# Computational notebook: a three-helix minibinder against a zinc-ribbon domain-containing protein

## The target and its site

The target is a zinc-ribbon domain-containing protein from Oscillospiraceae, and the sequence used here may be one domain of it. Every structure and every binding effect in these notes is computed; none is measured.

The target sequence is: MSILDDVMVNAKAAIDDFGKKATDIADSSVLAISANNIKNEIEKKYTELGRIYYNEVKSGSLDLDDLEDLTGEIDILMEQLHAVQAKRASMRNRKICPKCKNAVPKDSSFCNKCGASLEEESED

The binder is a minibinder of 67 residues. The starting design is: SMSYNEVLRAAADFLEKNPTEEALDIVLDFVRENVEEDLLKYAIKIIRDVFKIAMRRHRRRLRRRAQ

Predicted structure:
């Protein structure tokens, strides 16, 4: 069983394509489900951290390496969540302000966080 | 072409079988060549974290076999 099988959240087939296709609302729904599943898995890992810490303290055998593996798995899940949320923002007709990196509606003329102009004139 | 998840699964499987710095360099180049720019920073971070876990698992397996 691979490391990613332990920490990746299974999603519908569209998540296997999420790094490629700018598509319709159905793909957005799959990404929303995936984000929620990743959040739930992170909460399970937090609970497991507490359980391992408690049991190892009670047994006098606390080993921080056991916790480090689990924090590594949480870090992977958080980066997967960040990737999914970035793709969701792109598919929800958002753009990134070039000045402050805030996600704003693609039809925005100004960034609502920093006030930068977002007008693009290129025809090509 | 390979999807983002397919690229990450392939890289991670390779690292689990080959938990070495040389293998990490190989898979990071593979990831850079196959993941779109907007997702690349997340993919690189994930693969480095996978490598850390793979190294810890490998060392634990060696300790248990030696005892």
């Amino acid at each position: 069983m691979s490391i990613l099988d332990d920490v990746m959240v299974n999603a519908k087939a569209a998540i296997d394509d999420f790094g490629k296709k700018a598509t319709d609302i159905a793909d957005s729904s799959v990404l929303a489900i995936s984000a929620n599943n990743i959040k739930n898995e992170i909460e399970k890992k937090y609970t497991e951290l507490g359980r391992i810490y408690y049991n190892e303290v009670k047994s006098g055998s606390l080993d921080l390496d056991d916790l480090e593996d689990l924090t590594g798995e949480i870090d992977i899940l958080m980066e997967q969540l960040h990737a999914v949320q970035a793709k969701r923002a792109s598919m929800r007709n958002r753009k990134i302000c070039p000045k402050c990196k805030n996600a704003v509606p693609k039809d925005s003329s100004f960034c609502n966080k920093c006030g930068a102009s977002l007008e693009e004139e290129s025809e090509d | 072409s390979m999807s983002y998840n397919e690229v990450l699964r392939a890289a991670a499987d390779f690292l689990e079988k080959n938990p070495t710095e040389e293998a990490l360099d190989i898979v990071l180049d593979f990831v850079r060549e196959n993941v779109e720019e907007d997702l690349l920073k997340y993919a690189i971070k994930i693969i480095r974290d996978v490598f850390k876990i793979a190294m810890r698992r490998h060392r634990r397996r060696l300790r248990r076999r030696a005892q």

The modelled site lies on the helical part of the target, ahead of the cysteine-rich stretch near its C-terminus. It mixes two kinds of surface. Greasy residues such as Leu4, Met8, Ile15, Ile76 and Ala83 offer places to bury side chains, while Asp5, Glu68, Asp69, Asp75 and Glu79 make much of the surroundings acidic. The binder meets this site mainly with helix 1 and helix 3. Its Tyr42 packs on the target's His82, Ala83 and Ala86, and its Arg56 pairs with the target's Glu68 and Asp69.

## Charged positions on helices 1 and 3

The first design carries two mutations: phenylalanine in place of Arg9 on helix 1, and proline in place of Lys45 on helix 3. In the starting design Arg9 forms a salt bridge with the target's Asp5, and Lys45 packs on the target's Glu79. Predicted binding is weaker, so the starting design remains the best design so far. The model no longer places this binder with confidence, which leaves no new contacts to read. Proline is a poor fit inside a helix, so it is a likely contributor, but the pair does not separate the two effects.

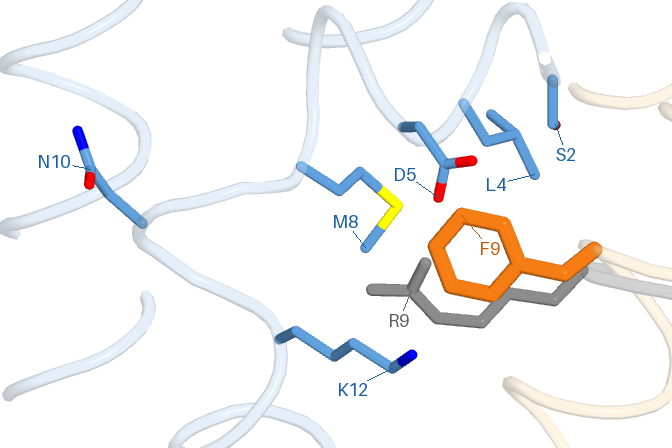
Close-up of phenylalanine (orange) in place of Arg9 (gray), with the target's Ser2, Leu4, Asp5, Met8, Asn10 and Lys12 in blue. Here and below, any dashes link polar atoms that lie close in one sampled model; the text follows the consensus of the predictions, so the two can differ.

## The middle of helix 3

The next design has a single mutation, phenylalanine in place of Ile53. The isoleucine sits on helix 3 and packs on the target's Ile3, Gly72 and Glu73. With phenylalanine, predicted binding is far weaker, and the starting design is kept. No trustworthy placement comes out of the model. The likely reason is size: the larger aromatic ring may not fit where isoleucine does.

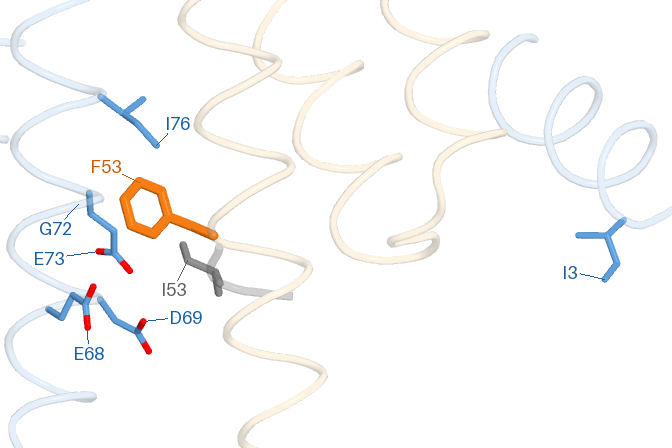
Close-up of phenylalanine in place of Ile53, with the target's Ile3, Glu68, Asp69, Gly72, Glu73 and Ile76.

Two mutations come together in the following design: methionine in place of Glu36, in the loop before helix 3, and valine in place of Ile46. Glu36 only grazes the target's Gly19, whereas Ile46 packs on Glu79 and Gln80. The outcome is weaker predicted binding, and the best design so far does not change. Again the model gives no reliable contacts. Valine is smaller than isoleucine and might fill the site less well, but the methionine could matter too.

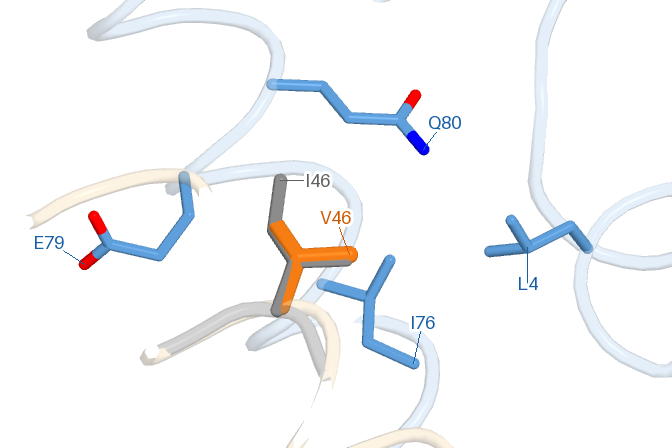
Close-up of valine in place of Ile46, laid onto the earlier design's pose, with the target's Leu4, Ile76, Glu79 and Gln80.

Position 46 is then changed alone, with histidine in place of Ile46 and the same starting contacts to Glu79 and Gln80 at stake. Predicted binding is far weaker, and the design is set aside. Its pose is too uncertain to interpret. A polar ring probably makes a poor substitute for a greasy side chain here.

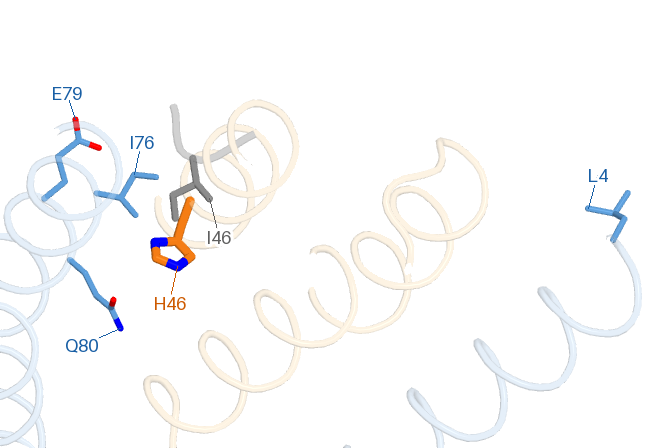
Close-up of histidine in place of Ile46, with the target's Leu4, Ile76, Glu79 and Gln80.

## Helix 1 and the loop before helix 3

Now glutamine takes the place of Arg9, the helix 1 residue that pairs with the target's Asp5. This single mutation gives stronger predicted binding, and the design becomes the best so far. Gln9 hydrogen-bonds to the target's Ser2 instead. The salt bridge to Asp5 therefore seems dispensable, and a neutral side chain appears to suit the spot.

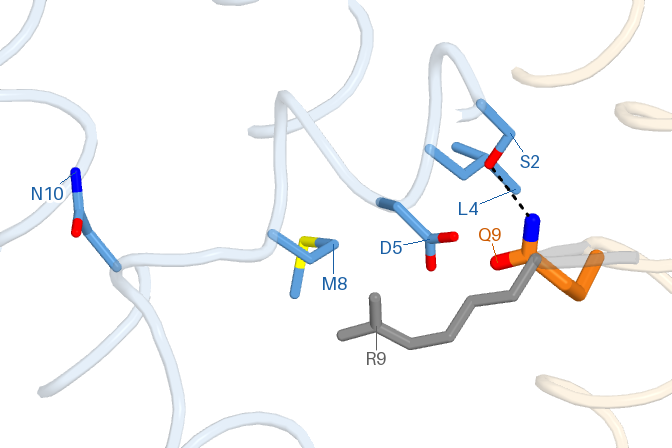
Close-up of glutamine in place of Arg9, with the target's Ser2, Leu4, Asp5, Met8 and Asn10.

From there, a design combines tryptophan in place of Leu8 with glutamine in place of Glu36. Leu8, on helix 1, lightly touches the target's Leu4; Glu36 now forms a salt bridge with the target's Lys87. Predicted binding is far weaker, and the Gln9 design stays in front. The binder's placement is no longer confident. Tryptophan is much bulkier than leucine, and glutamine cannot keep the charge pairing, so either mutation could contribute.

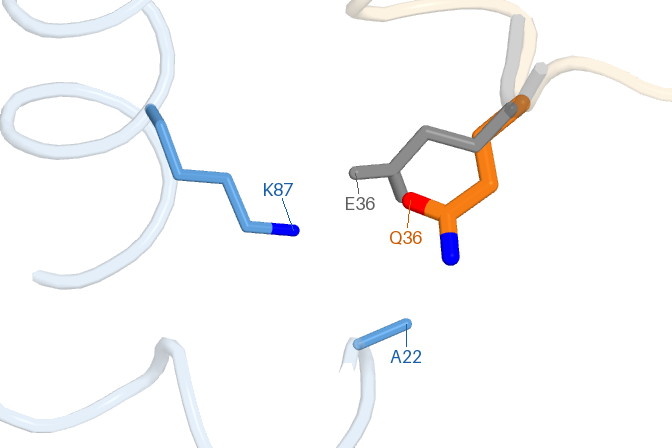
Close-up of glutamine in place of Glu36, laid onto the earlier design's pose, with the target's Ala22 and Lys87.

## The two ends of helix 3

At the start of helix 3, leucine replaces Asp38, which has only slight contact with the target's Ser90. Predicted binding is stronger, and this mutation is carried forward. Leu38 packs on the target's Ala86 and Lys87, while the binder's Arg56 gains a hydrogen bond to the backbone of Asp65. The gain plausibly comes from a greasy side chain covering surface that aspartate left largely untouched.

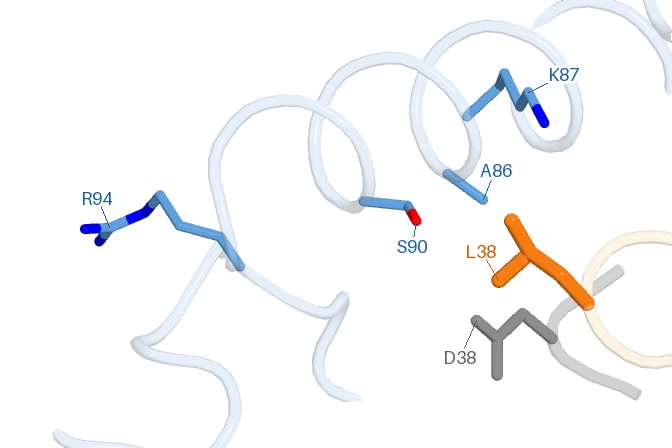
Close-up of leucine in place of Asp38, with the target's Ala86, Lys87, Ser90 and Arg94.

The next design holds three helix 3 mutations: alanine in place of Lys45, threonine in place of Val50 and histidine in place of Arg56. Lys45 packs on the target's Glu79 and Val50 on its Leu4. Arg56 does more, forming salt bridges with Glu68 and Asp69, packing on Asp65 and Glu68, and hydrogen-bonding to the Asp65 backbone. Predicted binding is far weaker, so the Leu38 design remains the best. No dependable pose is left to inspect. Trading arginine for histidine probably weakens the pairing with the acidic residues, though the three effects cannot be told apart.

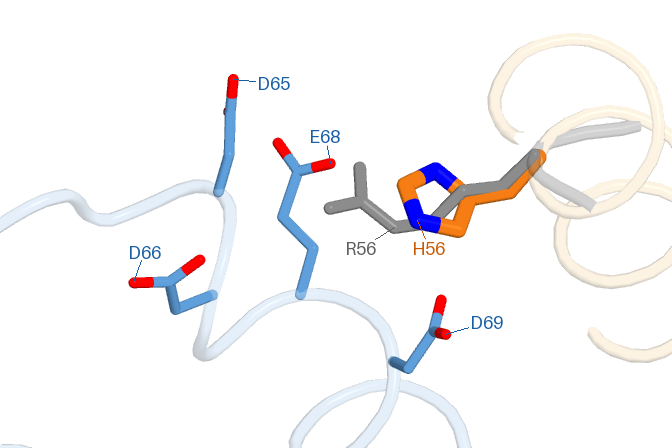
Close-up of histidine in place of Arg56, laid onto the earlier design's pose, with the target's Asp65, Asp66, Glu68 and Asp69.

## Facing Asp75 and Gly72

Glutamate in place of Lys17 and threonine in place of Asp49 are tried together. Lys17, on helix 1, has no steady contact with the target. Asp49, on helix 3, packs on Ile76 but lies close to Asp75, a like charge. This design has stronger predicted binding and becomes the best design so far. Thr49 packs on Gly72 and Ile76, and the binder's Ile46 now reaches Ile76 too, although Arg56 loses its hydrogen bond to Asp65. Relief of the repulsion with Asp75 is a likely reason; Glu17 still touches nothing steadily, and its share is unknown.

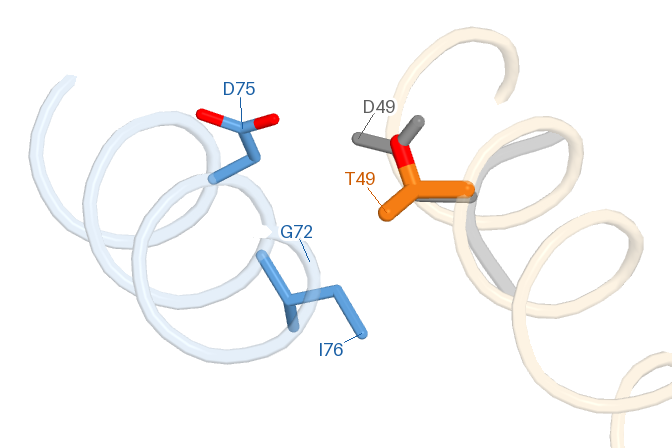
Close-up of threonine in place of Asp49, with the target's Gly72, Asp75 and Ile76.

Three mutations follow in one design: leucine in place of Gln9, aspartate in place of Glu36 and leucine in place of Ile53. Beforehand, Gln9 hydrogen-bonds to the target's Ser2 and Lys12, Glu36 pairs with Lys87, and Ile53 packs on Ile3 and Gly72. Predicted binding is stronger, and all three are carried forward. The pose shifts. Leu9 packs on Lys12, Ile15 and Asp16, and Leu53 on Val7, Asp69 and Gly72, while Asp36 has no steady contact. Elsewhere, the binder's Leu8 packs on Ile15 and its Asp13 pairs with Lys12, but Ala12 loses Leu4. Greater greasy contact may explain the gain, without showing which mutation matters most.

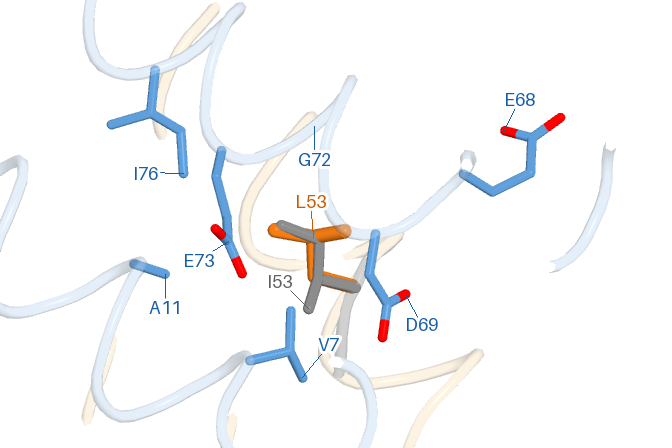
Close-up of leucine in place of Ile53, with the old binder laid onto the new pose and the target's Val7, Ala11, Glu68, Asp69, Gly72, Glu73 and Ile76.

## Helix 1 beside Lys12, and helix 2

Phenylalanine in place of Leu9 tests a larger side chain where leucine packs on the target's Lys12, Ile15 and Asp16. Predicted binding is essentially unchanged, and the leucine design is kept. Phe9 still packs on Lys12 and Asp16 but not on Ile15. The position seems to tolerate the added bulk.

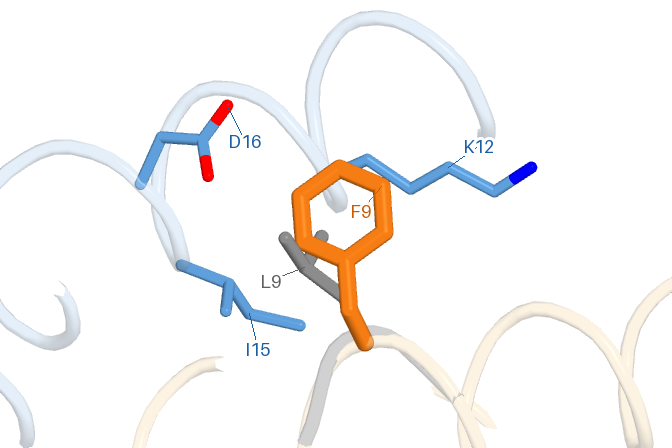
Close-up of phenylalanine in place of Leu9, with the target's Lys12, Ile15 and Asp16.

A smaller replacement comes next, valine in place of Leu9, with the same three target contacts at stake. There is no real change in predicted binding, and leucine stays. Val9 packs only on Asp16, while the binder's Asn5 gains a hydrogen bond to the Asp16 backbone. That new bond may offset the lost packing.

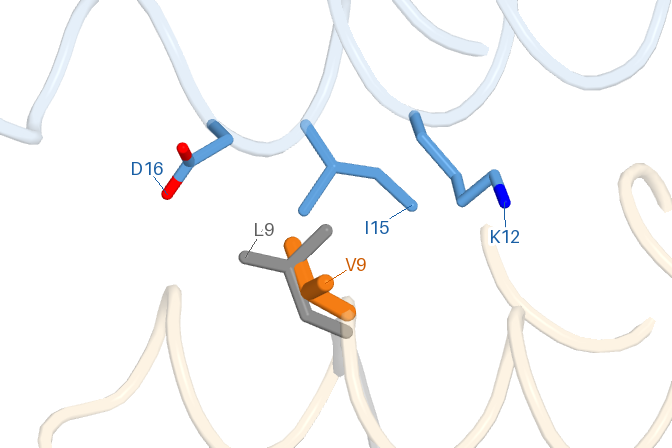
Close-up of valine in place of Leu9, with the target's Lys12, Ile15 and Asp16.

On helix 2, glycine replaces Ala23, a residue with no steady target contact. Predicted binding holds level, and alanine is retained. Gly23 makes no steady contact either, in keeping with a position away from the interface.

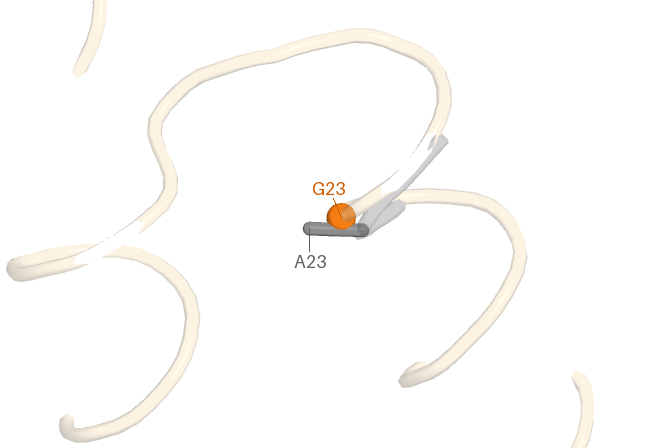
Close-up of glycine in place of Ala23, with no target residue close enough to be drawn.

## Along helix 3 and back to Leu8

One design now combines glutamate in place of Asp36, glutamate in place of Leu38 and isoleucine in place of Leu53. Asp36 lacks a steady contact, Leu38 packs on the target's Ala86 and Lys87, and Leu53 packs on Val7, Asp69 and Gly72. Predicted binding is weaker, and the best design so far stands. Glu36 does pair with Lys87, but Glu38 makes only slight contact with the surface, and Ile53 no longer packs on Asp69. Loss of greasy packing at position 38 is a plausible cause, not an isolated one.

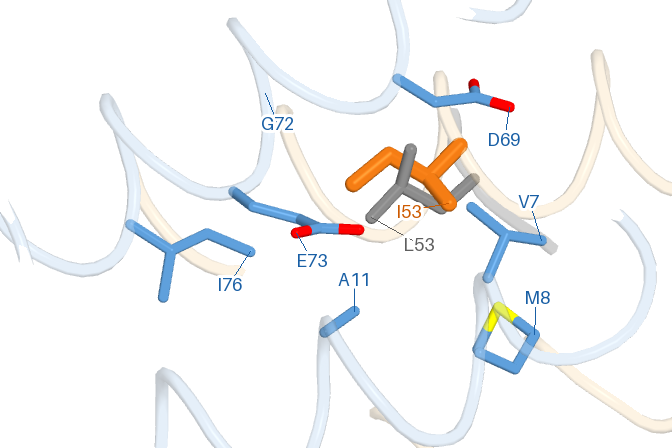
Close-up of isoleucine in place of Leu53, with the target's Val7, Met8, Ala11, Asp69, Gly72, Glu73 and Ile76.

Leucine in place of Lys45 is then paired with alanine in place of Leu53. Lys45 packs on the target's Glu79, and Leu53 on Val7, Asp69 and Gly72. Predicted binding is far weaker, and neither mutation is kept. The model offers no confident placement. Alanine is probably too small to replace leucine's packing, while leucine at 45 gives up a positive charge near Glu79.

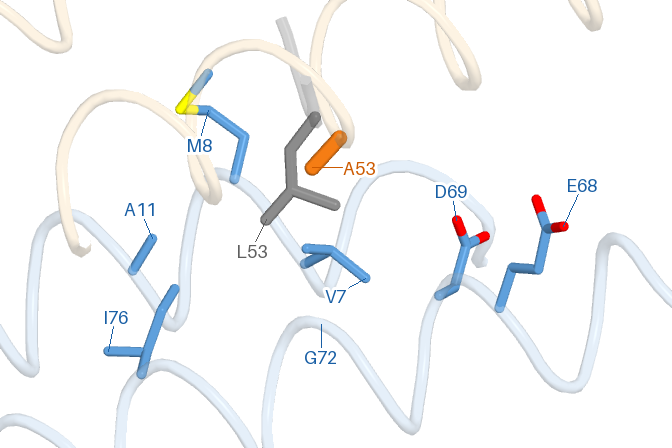
Close-up of alanine in place of Leu53, with the target's Val7, Met8, Ala11, Glu68, Asp69, Gly72 and Ile76.

Finally, arginine in place of Leu8 is joined by valine in place of Lys45. Leu8 packs on the target's Ile15, and Lys45 on Glu79. Predicted binding is far weaker, so the earlier design is retained. The pose shifts: Arg8 packs on Ile76 instead, Val45 still packs on Glu79, and the binder's Tyr4 loses its hydrogen bond to Gln80. A charged side chain probably suits the greasy contact with Ile15 poorly, but Val45 may share the blame.

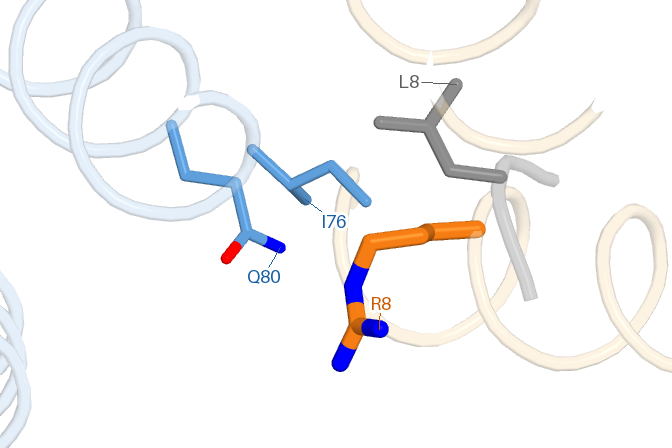
Close-up of arginine in place of Leu8, with the old binder laid onto the new pose and the target's Ile76 and Gln80.

## The assembled interface

The best design overall is the one with Leu9, Glu17, Asp36, Leu38, Thr49 and Leu53. Its predicted binding is far stronger than that of the starting design, and its modelled pose is confident. The final sequence is: SMSYNEVLLAAADFLEENPTEEALDIVLDFVRENVDELLLKYAIKIIRTVFKLAMRRHRRRLRRRAQ

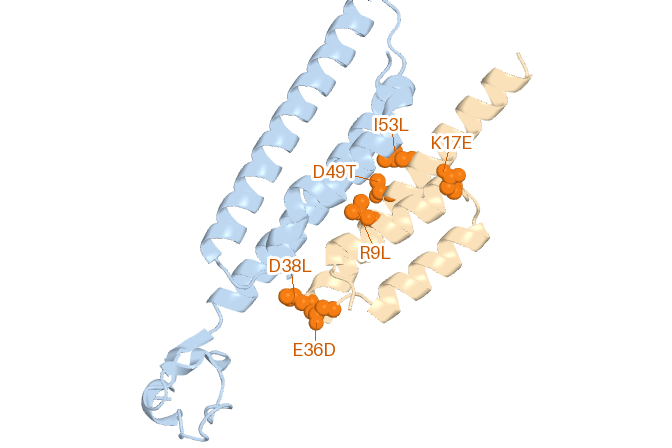
The whole final complex, with the target in pale blue, the binder in pale orange and the side chains that differ from the start as orange spheres.

## What this target wants from a binder

The predictions favor greasy side chains of fitting size along helix 3. Leucine at 38 is the clearest case, since it improves on aspartate by itself. Position 46 favors isoleucine: histidine alone is much worse, and valine also fares worse, though alongside another mutation. At 53, phenylalanine alone is strongly disfavored. Leucine belongs to the best design, but its edge over isoleucine or alanine is never isolated.

On helix 1, position 9 does not need a positive charge. Glutamine alone improves on arginine, and leucine, phenylalanine and valine later score alike. Leucine at 8 looks worth keeping, as tryptophan and arginine both appear in much weaker designs, each with a second mutation.

Charge should answer charge. Arg56 faces Asp65, Glu68 and Asp69, and Lys45 sits against Glu79; every design that replaces either is predicted to be weaker, always in combination. Near Asp75, neutral threonine at 49 seems preferable to aspartate, with the same caution. At 36, a salt bridge to Lys87 does not ensure a gain. The things to avoid are oversized rings at 53, polar side chains at 46 and acidic ones at 38.